# A minibinder for a Streptosporangiales polyketide cyclase/dehydrase

The target is a polyketide cyclase/dehydrase from Streptosporangiales. The site on it is a helical stretch and the neighbouring loops, where several aromatic side chains lie near an arginine.

Target sequence: MGKTLMYEAAGVIAAPVERVERLVLTIRPGPVGKDNAWLLSPTGGTVEGGPGRFTLRAAGHVMTVEVTGRTFAAQGGWWYRGEYAVEPHPEGALLTHRVFNVASRGRWAVPAANRFFVGFGAKTRDGFAEGLQRIGRELGCPVRLL

Starting design, an 86-residue minibinder: NNLSEEEKEEASKEIEKLLDESEKMIEEILKKSPEDRDMMLMFRAGAQYLRYQSEQALLGKSKYSIKHILAGAKFILLIVKWKKKN

A model of the two together, with the target as the first chain:
Amino acid sequence: MGKTLMYEAAGVIAAPVERVERLVLTIRPGPVGKDNAWLLSPTGGTVEGGPGRFTLRAAGHVMTVEVTGRTFAAQGGWWYRGEYAVEPHPEGALLTHRVFNVASRGRWAVPAANRFFVGFGAKTRDGFAEGLQRIGRELGCPVRLL
Amino acid sequence: NNLSEEEKEEASKEIEKLLDESEKMIEEILKKSPEDRDMMLMFRAGAQYLRYQSEQALLGKSKYSIKHILAGAKFILLIVKWKKKN
């Protein structure tokens, strides 16, 4: 099934890329937290499975989580796939967030649903900017939205 | 659109009717089609959001017109009817 890119944002994190990779890409069975699936900490929950492909369960919600190379991906049961990719940058690390429509059923409804009650674009950019600030606070470093 | 208070109230009642009908179908789909669970839960959450925005629109507190909210309610019903048939 194909992926359709719906949203993309990027930011620079002024920290060694290895620190950012460890924060963003670390996942193992057990509770979500500071040292496990940190990006998903606000959601909480418990990670099962692995290696490489995990299930996150939180409050009746189930997501598939994959770490491949330098990419952390979380995918819901219908259309949502969000990816975070970490790369070296002259100032430290480049973090890129991409959101895809991966629906195999009702794919045509996703843009219309986003118009009426889900909302992408500005809300996704604001969410990424907040996440970037959260990373900066955790690592004690400046961040810059591109 | 500047609708009268009566027109806004009529639209609000229509929104509730469409969303109630959609909820009945969502429940039926959830019982029959576990593979559609996440899609149907998203539309249920969307419906609850539109109910909230309809209430806010009657109070002049929504950034959405009640016509926009009504179009959203019609959209939800269209999709759940489509899914129930297919």
């Amino acid at each position: 099934m194909g992926k359709t890119l719906m949203y993309e944002a990027a930011g620079v994190i002024a920290a060694p890329v290895e620190r950012v990779e460890r924060l963003v890409l670390t996942i193992r069975p057990g509770p979500v937290g500071k040292d496990n699936a940190w990006l998903l900490s606000p959601t909480g929950g418990t990670v099962e499975g692995g290696p490489g492909r995990f299930t996150l369960r939180a409050a009746g919600h189930v997501m598939t989580v994959e770490v491949t190379g330098r990419t952390f991906a979380a995918q819901g049961g219908w259309w949502y796939r969000g990816e975070y990719a970490v790369e070296p940058h002259p100032e430290g690390a480049l973090l890129t967030h991409r959101v895809f429509n991966v629906a195999s059923r009702g794919r045509w409804a996703v843009p219309a649903a986003n118009r009426f009650f889900v909302g992408f674009g500005a809300k996704t950019r604001d969410g990424f900017a907040e996440g970037l600030q959260r990373i900066g606070r955790e690592l004690g470093c400046p961040v810059r939205l591109l | 659109n500047n609708l009268s208070e009566e027109e806004k109230e009529e639209a609000s009642k229509e929104i509730e009717k469409l969303l109630d009908e959609s909820e009945k179908m969502i429940e039926e789909i959830l019982k029959k089609s576990p593979e559609d669970r996440d899609m149907m839960l998203m539309f249920r959450a969307g419906a609850q959001y539109l109910r909230y925005q309809s209430e806010q629109a009657l109070l002049g507190k929504s950034k959405y017109s009640i016509k926009h909210i009504l179009a959203g309610a019609k959209f939800i019903l269209l999709i759940v009817k489509w899914k129930k048939k297919n």

The binder meets the site with helices 2 and 3. Every structure and outcome here is a computed prediction, and none has been checked in the laboratory. Each candidate is built on the best design so far and compared with it.

## Helix 2 and target Trp78

Does the binder attach better after F43R? No, it is predicted to attach far less well, and the swap is dropped. Binder Phe43 rests against target Trp78, Ala113 and Phe117, and with arginine there no reliable bound arrangement emerges. Burying a charge among these nonpolar groups is probably too costly.

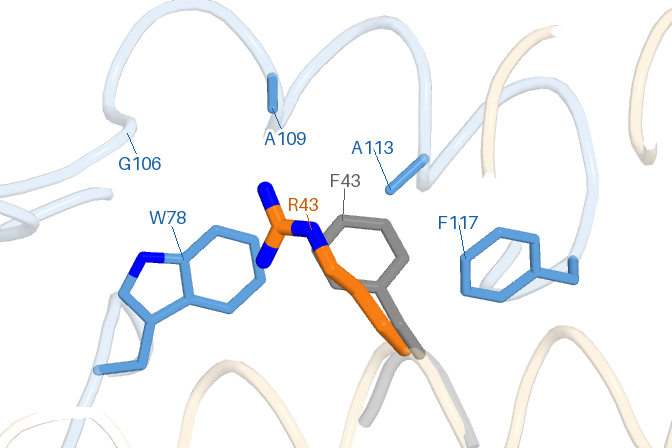
F43R is laid onto the earlier design's pose, with the old side chain gray, the new one orange, and target residues including Trp78, Ala113 and Phe117 blue. Here and below, any dashes link polar atoms that lie close in one sampled model; the description keeps to bonds found in a majority of the models.

Is F43R with F75V something I'd regret ordering? Probably, since predicted binding gets far worse. The second swap shrinks binder Phe75, which reaches from helix 3 to target Ala109, Ala112, Ala113 and Phe116. The binder's placement is again uncertain, but F43R does that alone, so valine's share is unknown.

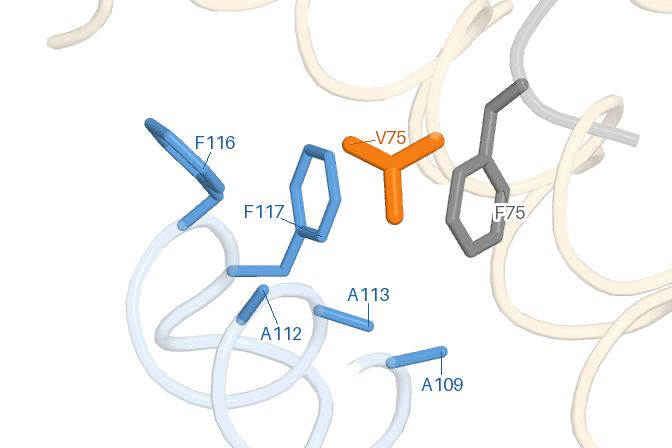
F75V is shown with target Ala109, Ala112, Ala113, Phe116 and Phe117.

Suppose someone swaps in M42F. Is that an upgrade? Yes, a predicted upgrade, and it is carried forward. Binder Met42 touches target Trp78 and Phe117, while phenylalanine keeps both and adds Trp79 and Ala113. The ring seems to fill this aromatic patch well enough to outweigh the loss of hydrogen bonds from binder Arg37 and Asp38 to the backbones of target Gly60 and Gly77.

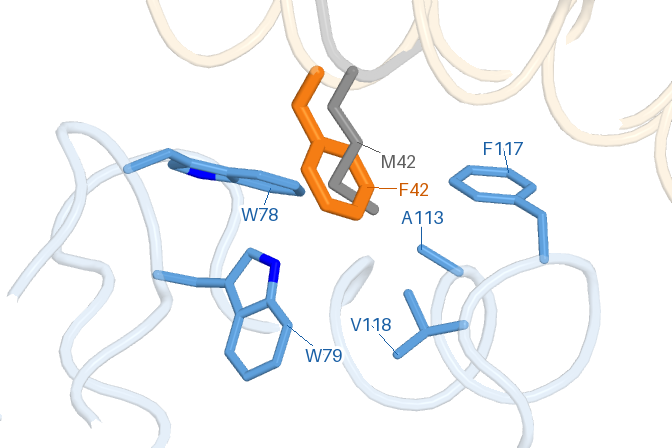
M42F is shown with target Trp78, Trp79, Ala113 and Phe117.

## Helix 3 beside target Trp108 and Phe116

What's the likely effect of G72F with W82Q? A large loss in predicted binding, with no dependable model of the complex. Binder Gly72 only grazes target Phe116, and binder Trp82 lies against target Trp108. A ring may not fit where glycine sits, and glutamine gives up an aromatic surface, so either swap could be responsible.

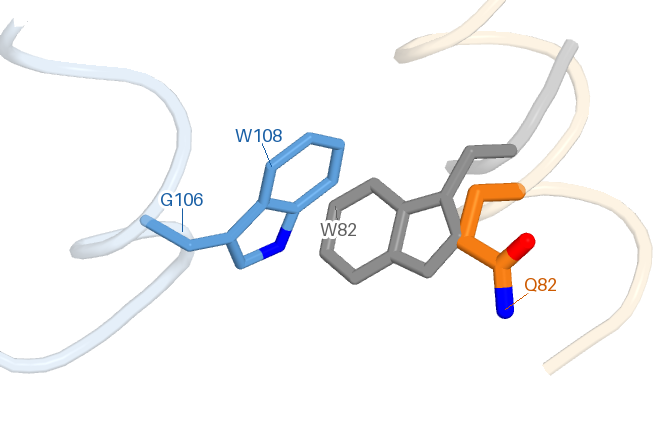
W82Q appears beside target Gly106 and Trp108.

Suppose I79K is present. Does this become a poorer binder? Yes, it is predicted to be a much poorer one. Binder Ile79 leans on target Trp108, whereas the lysine variant cannot be placed with any confidence. The likely cause is a charge where the target offers a nonpolar surface.

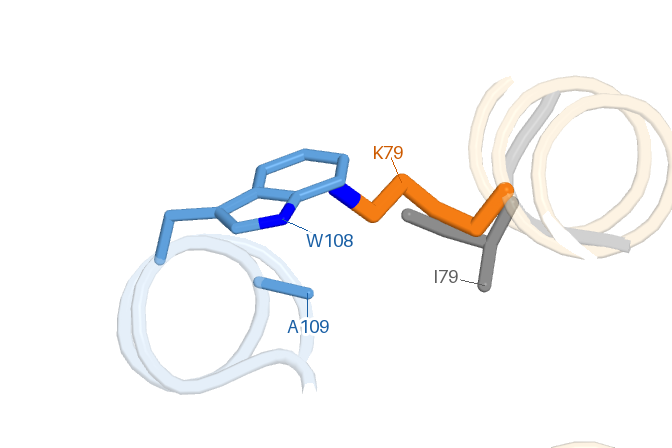
I79K is laid onto the earlier design's pose, beside target Trp108 and Ala109.

After A71G, does the binder hold the target better? No, it is expected to hold about as before, so alanine stays. Binder Ala71 sets its methyl group against target Phe116, which glycine hardly reaches. Meanwhile binder Arg37 regains its hydrogen bond to the backbone of target Gly60. The methyl contact appears to matter little.

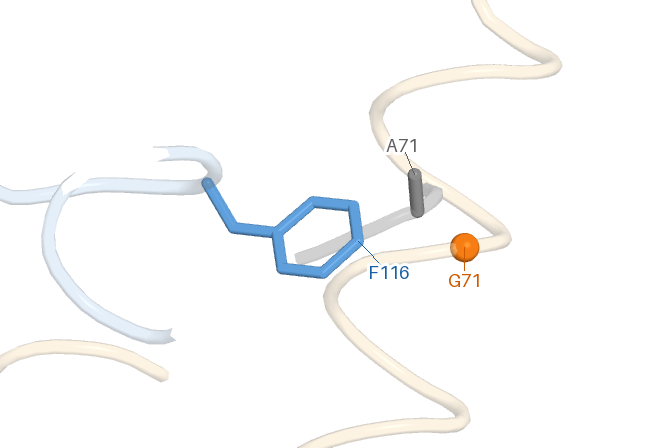
A71G is shown next to target Phe116.

## Helix 2 beside target Phe117

Would I regret ordering G46N with Y49A? Probably, as computed binding gets worse. Binder Asn46 meets target Phe117 more fully than glycine does, but alanine at 49 loses the tyrosine's contact with that same ring. Elsewhere, binder Phe75 gains target Phe117 and binder His68 leaves target Phe116. Losing the broad tyrosine face is a plausible cause, though neither swap is tried alone.

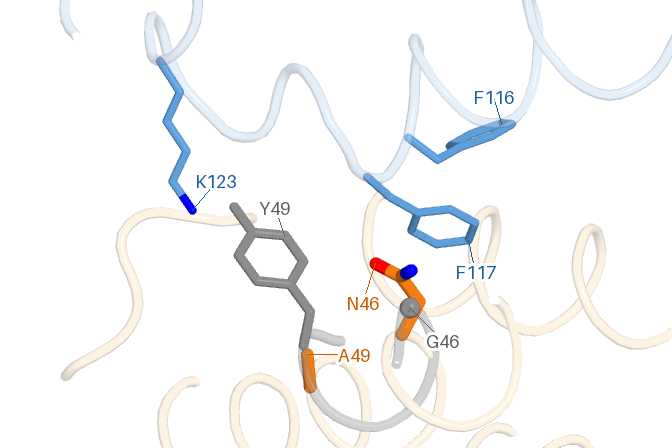
Y49A and G46N are shown with target Phe116, Phe117 and Lys123.

Would swapping in F42I and G46P be an upgrade? No, it is a steep predicted downgrade, leaving no trustworthy bound structure. Isoleucine removes the binder ring that spans target Trp78, Trp79, Ala113 and Phe117. Proline, replacing a glycine at the edge of target Phe117, may also distort helix 2 because it cannot donate a backbone hydrogen bond. The two effects cannot be separated.

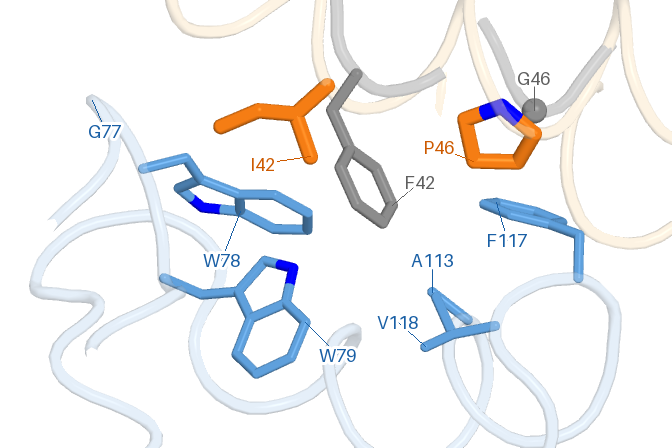
F42I and G46P are laid onto the earlier design's pose, near target Trp78, Trp79, Ala113 and Phe117.

## Along the target from Arg105 to Phe116

What are D38N and I79W likely to do together? They make no real change to predicted binding, and neither is kept. Binder Asn38 stays against target Gly77 and adds a hydrogen bond to its backbone. Binder Trp79 extends beyond target Trp108 to Gly106 and Ala109, and binder Glu35 meets target Arg105. Losses may cancel these gains, since binder Phe42 parts from target Ala113 and binder Trp82 from target Trp108.

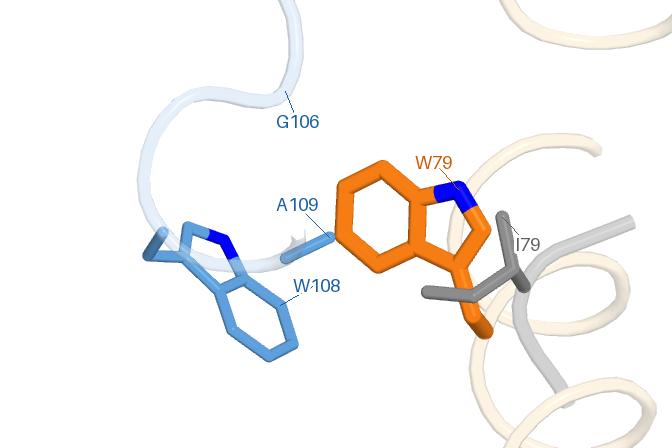
I79W is shown with target Gly106, Trp108 and Ala109.

With F75I present, is this a poorer binder? Yes, a poorer one in the prediction. Binder Phe75 covers target Ala109, Ala112, Ala113 and Phe116, but isoleucine reaches only Ala112 and Phe116. The small alanines probably leave a shallow shelf on the target helix, which a flat ring covers better than a short, branched chain.

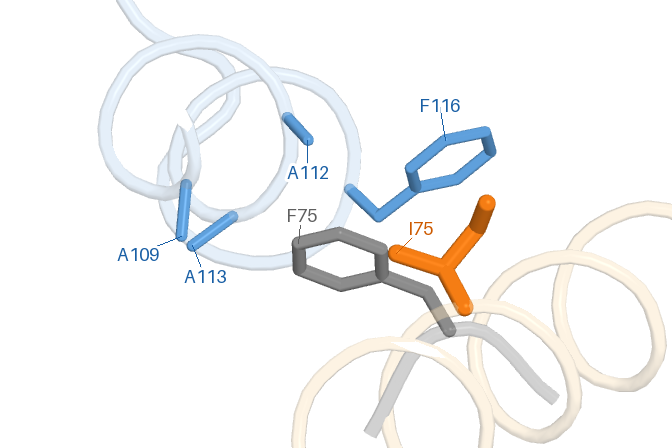
F75I appears with target Ala109, Ala112, Ala113 and Phe116.

Does K83V make the binder attach better than before? Yes, it is predicted to attach far better, and the swap joins M42F in the best design so far. Binder Lys83 holds a positive charge close to target Arg105. With valine there, the binder backbone at positions 83 and 86 hydrogen bonds to that arginine. Binder Asp36 also settles against it, and binder Phe42 reaches target Phe120. Removing the repulsion probably lets the end of helix 3 close in.

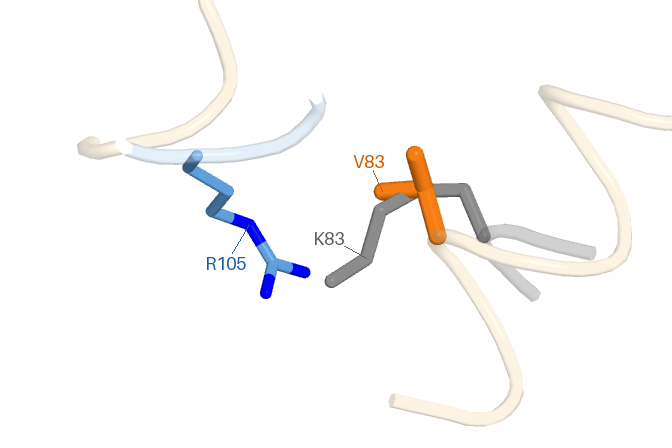
K83V is shown beside target Arg105.

## Both helices between target Trp108 and Phe117

Is G46Y with I79M an order I'd regret? Probably, because modelled binding gets much worse. Binder Met79 keeps the isoleucine's contacts with target Trp108 and Ala109. Binder Tyr46 presses on target Phe117, which glycine only skims, while binder Phe42 and Phe43 both lose that ring and Phe43 also loses target Ala113. This suggests that tyrosine crowds out its neighbours, although methionine may contribute to the loss.

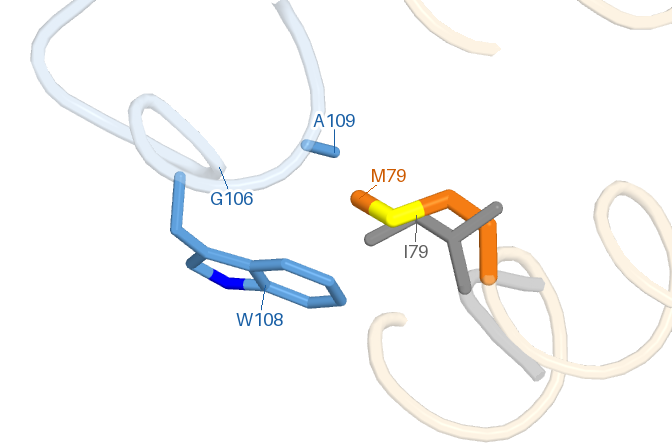
I79M is shown with target Gly106, Trp108 and Ala109.

Suppose I76V and I79F go in together. Is that an upgrade? Yes, binding is predicted to improve, and both are carried forward. Binder Val76 still touches target Phe117, and binder Phe79 adds target Gly106 to the isoleucine's Trp108 and Ala109. Binder Phe42 and Phe43 lose target Ala113. Wider coverage by the ring may help, but the gain belongs to the pair.

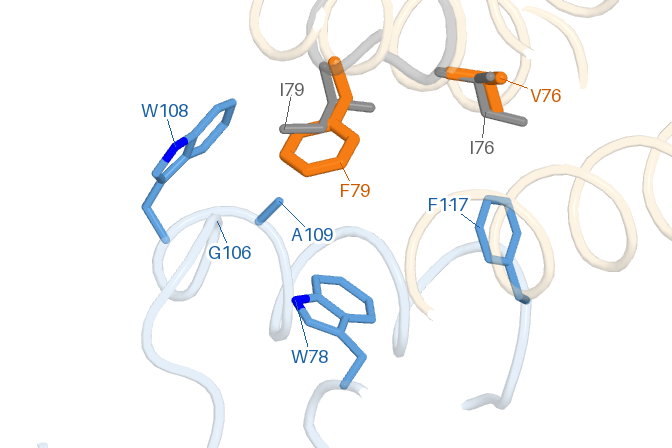
I79F and I76V appear with target Trp78, Gly106, Trp108, Ala109 and Phe117.

What's the likely effect of Y49L with F75W? A loss in predicted binding. Binder Leu49 retains target Phe117, and binder Trp75 touches the same target residues as phenylalanine. Only the contact between binder Leu78 and target Trp108 disappears, so the contacts do little to explain this result.

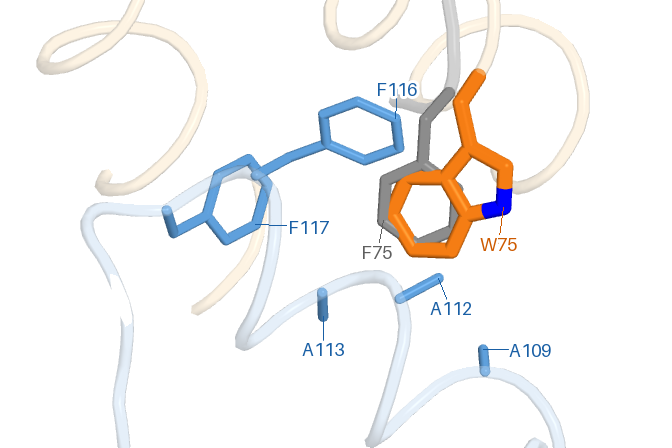
F75W is shown with target Ala109, Ala112, Ala113 and Phe116.

Would F75S make this a poorer binder? Yes, it is computed to be far poorer. Serine keeps target Phe116 but gives up Ala109, Ala112 and Ala113, and binder Leu78 comes away from target Trp108. A small polar side chain presumably leaves the alanine shelf uncovered.

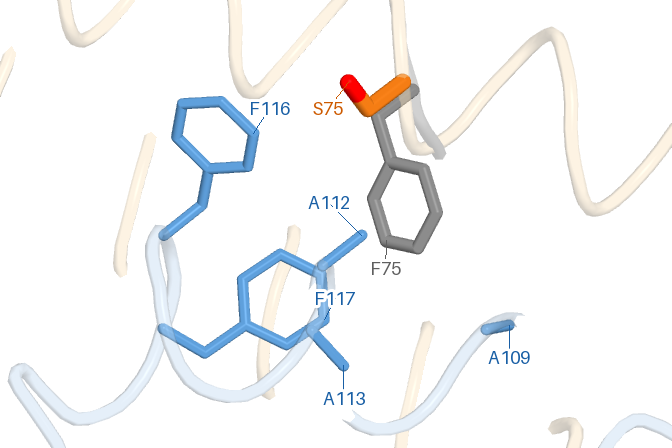
F75S appears with target Ala109, Ala112, Ala113 and Phe116.

Does the binder attach better after F75I and F79Y? No, it is predicted to attach far less well. Of the phenylalanine's partners, binder Ile75 keeps only target Phe116. Binder Tyr79 holds target Trp108 and Ala109 but trades Gly106 for Ala112, and binder Leu78 loses target Trp108. F75I alone hurts an earlier design, so it probably accounts for part of this loss.

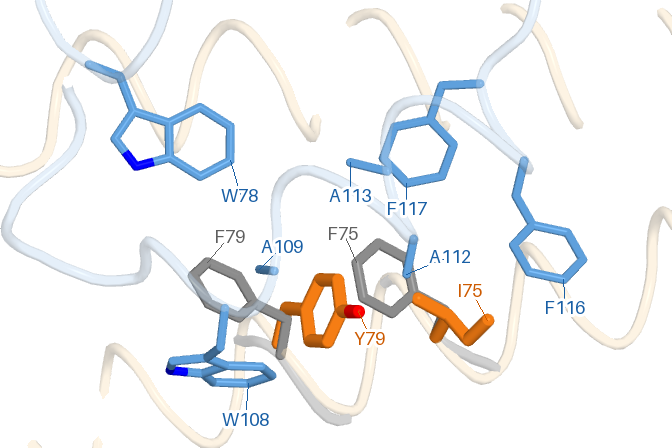
F79Y and F75I are shown with target Trp108, Ala109, Ala112, Ala113 and Phe116.

Would I regret ordering D20E with F79V? Not really, as predicted binding is about unchanged, though neither swap is kept. Binder position 20, on helix 1, has no lasting target contact with either side chain. Binder Val79 keeps target Trp108 and loses Gly106 and Ala109. Binder Trp82 gains target Arg105 as binder Met39 loses it, and binder Leu78 leaves target Trp108. A ring at 79 therefore seems dispensable.

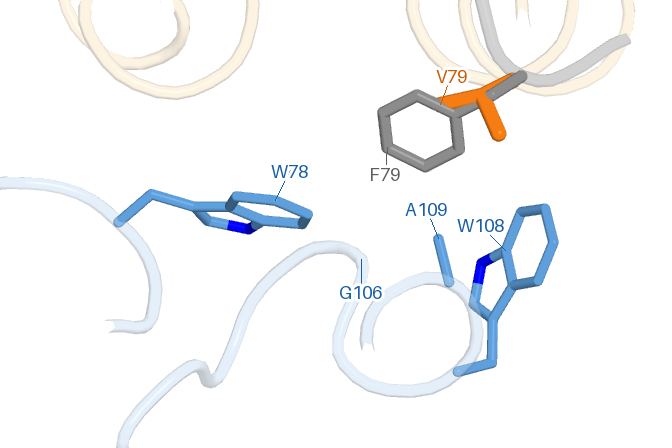
F79V is shown with target Trp78, Gly106, Trp108 and Ala109.

## The whole interface

Which design ranks highest overall? It is the one carrying M42F, I76V, I79F and K83V. It is predicted to bind far better than the start, and its interface is modelled with confidence.

Its sequence: NNLSEEEKEEASKEIEKLLDESEKMIEEILKKSPEDRDMMLFFRAGAQYLRYQSEQALLGKSKYSIKHILAGAKFVLLFVKWVKKN

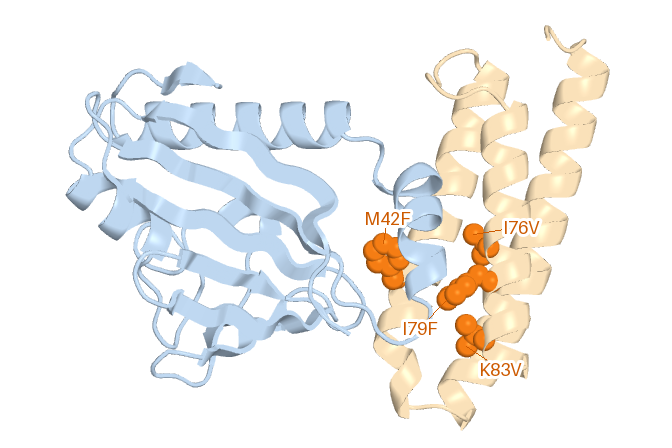
The whole final complex has the target in pale blue, the binder in pale orange, and the side chains that differ from the start as orange spheres.

What does this target want from a binder? The predictions favor phenylalanines at binder positions 42 and 43, against target Trp78 and Phe117, and another at 75, across the target's alanine shelf and Phe116. They favor a nonpolar residue at 79, facing target Trp108, with some latitude in size. Near target Arg105, which forms a salt bridge with binder Asp36, they strongly prefer neutral valine to lysine at 83.

They argue against positive charge at binder positions 43, 79 and 83, and against shrinking Phe75. Keeping binder Gly46, Tyr49, Gly72 and Trp82 also looks prudent, though that evidence comes only from paired swaps.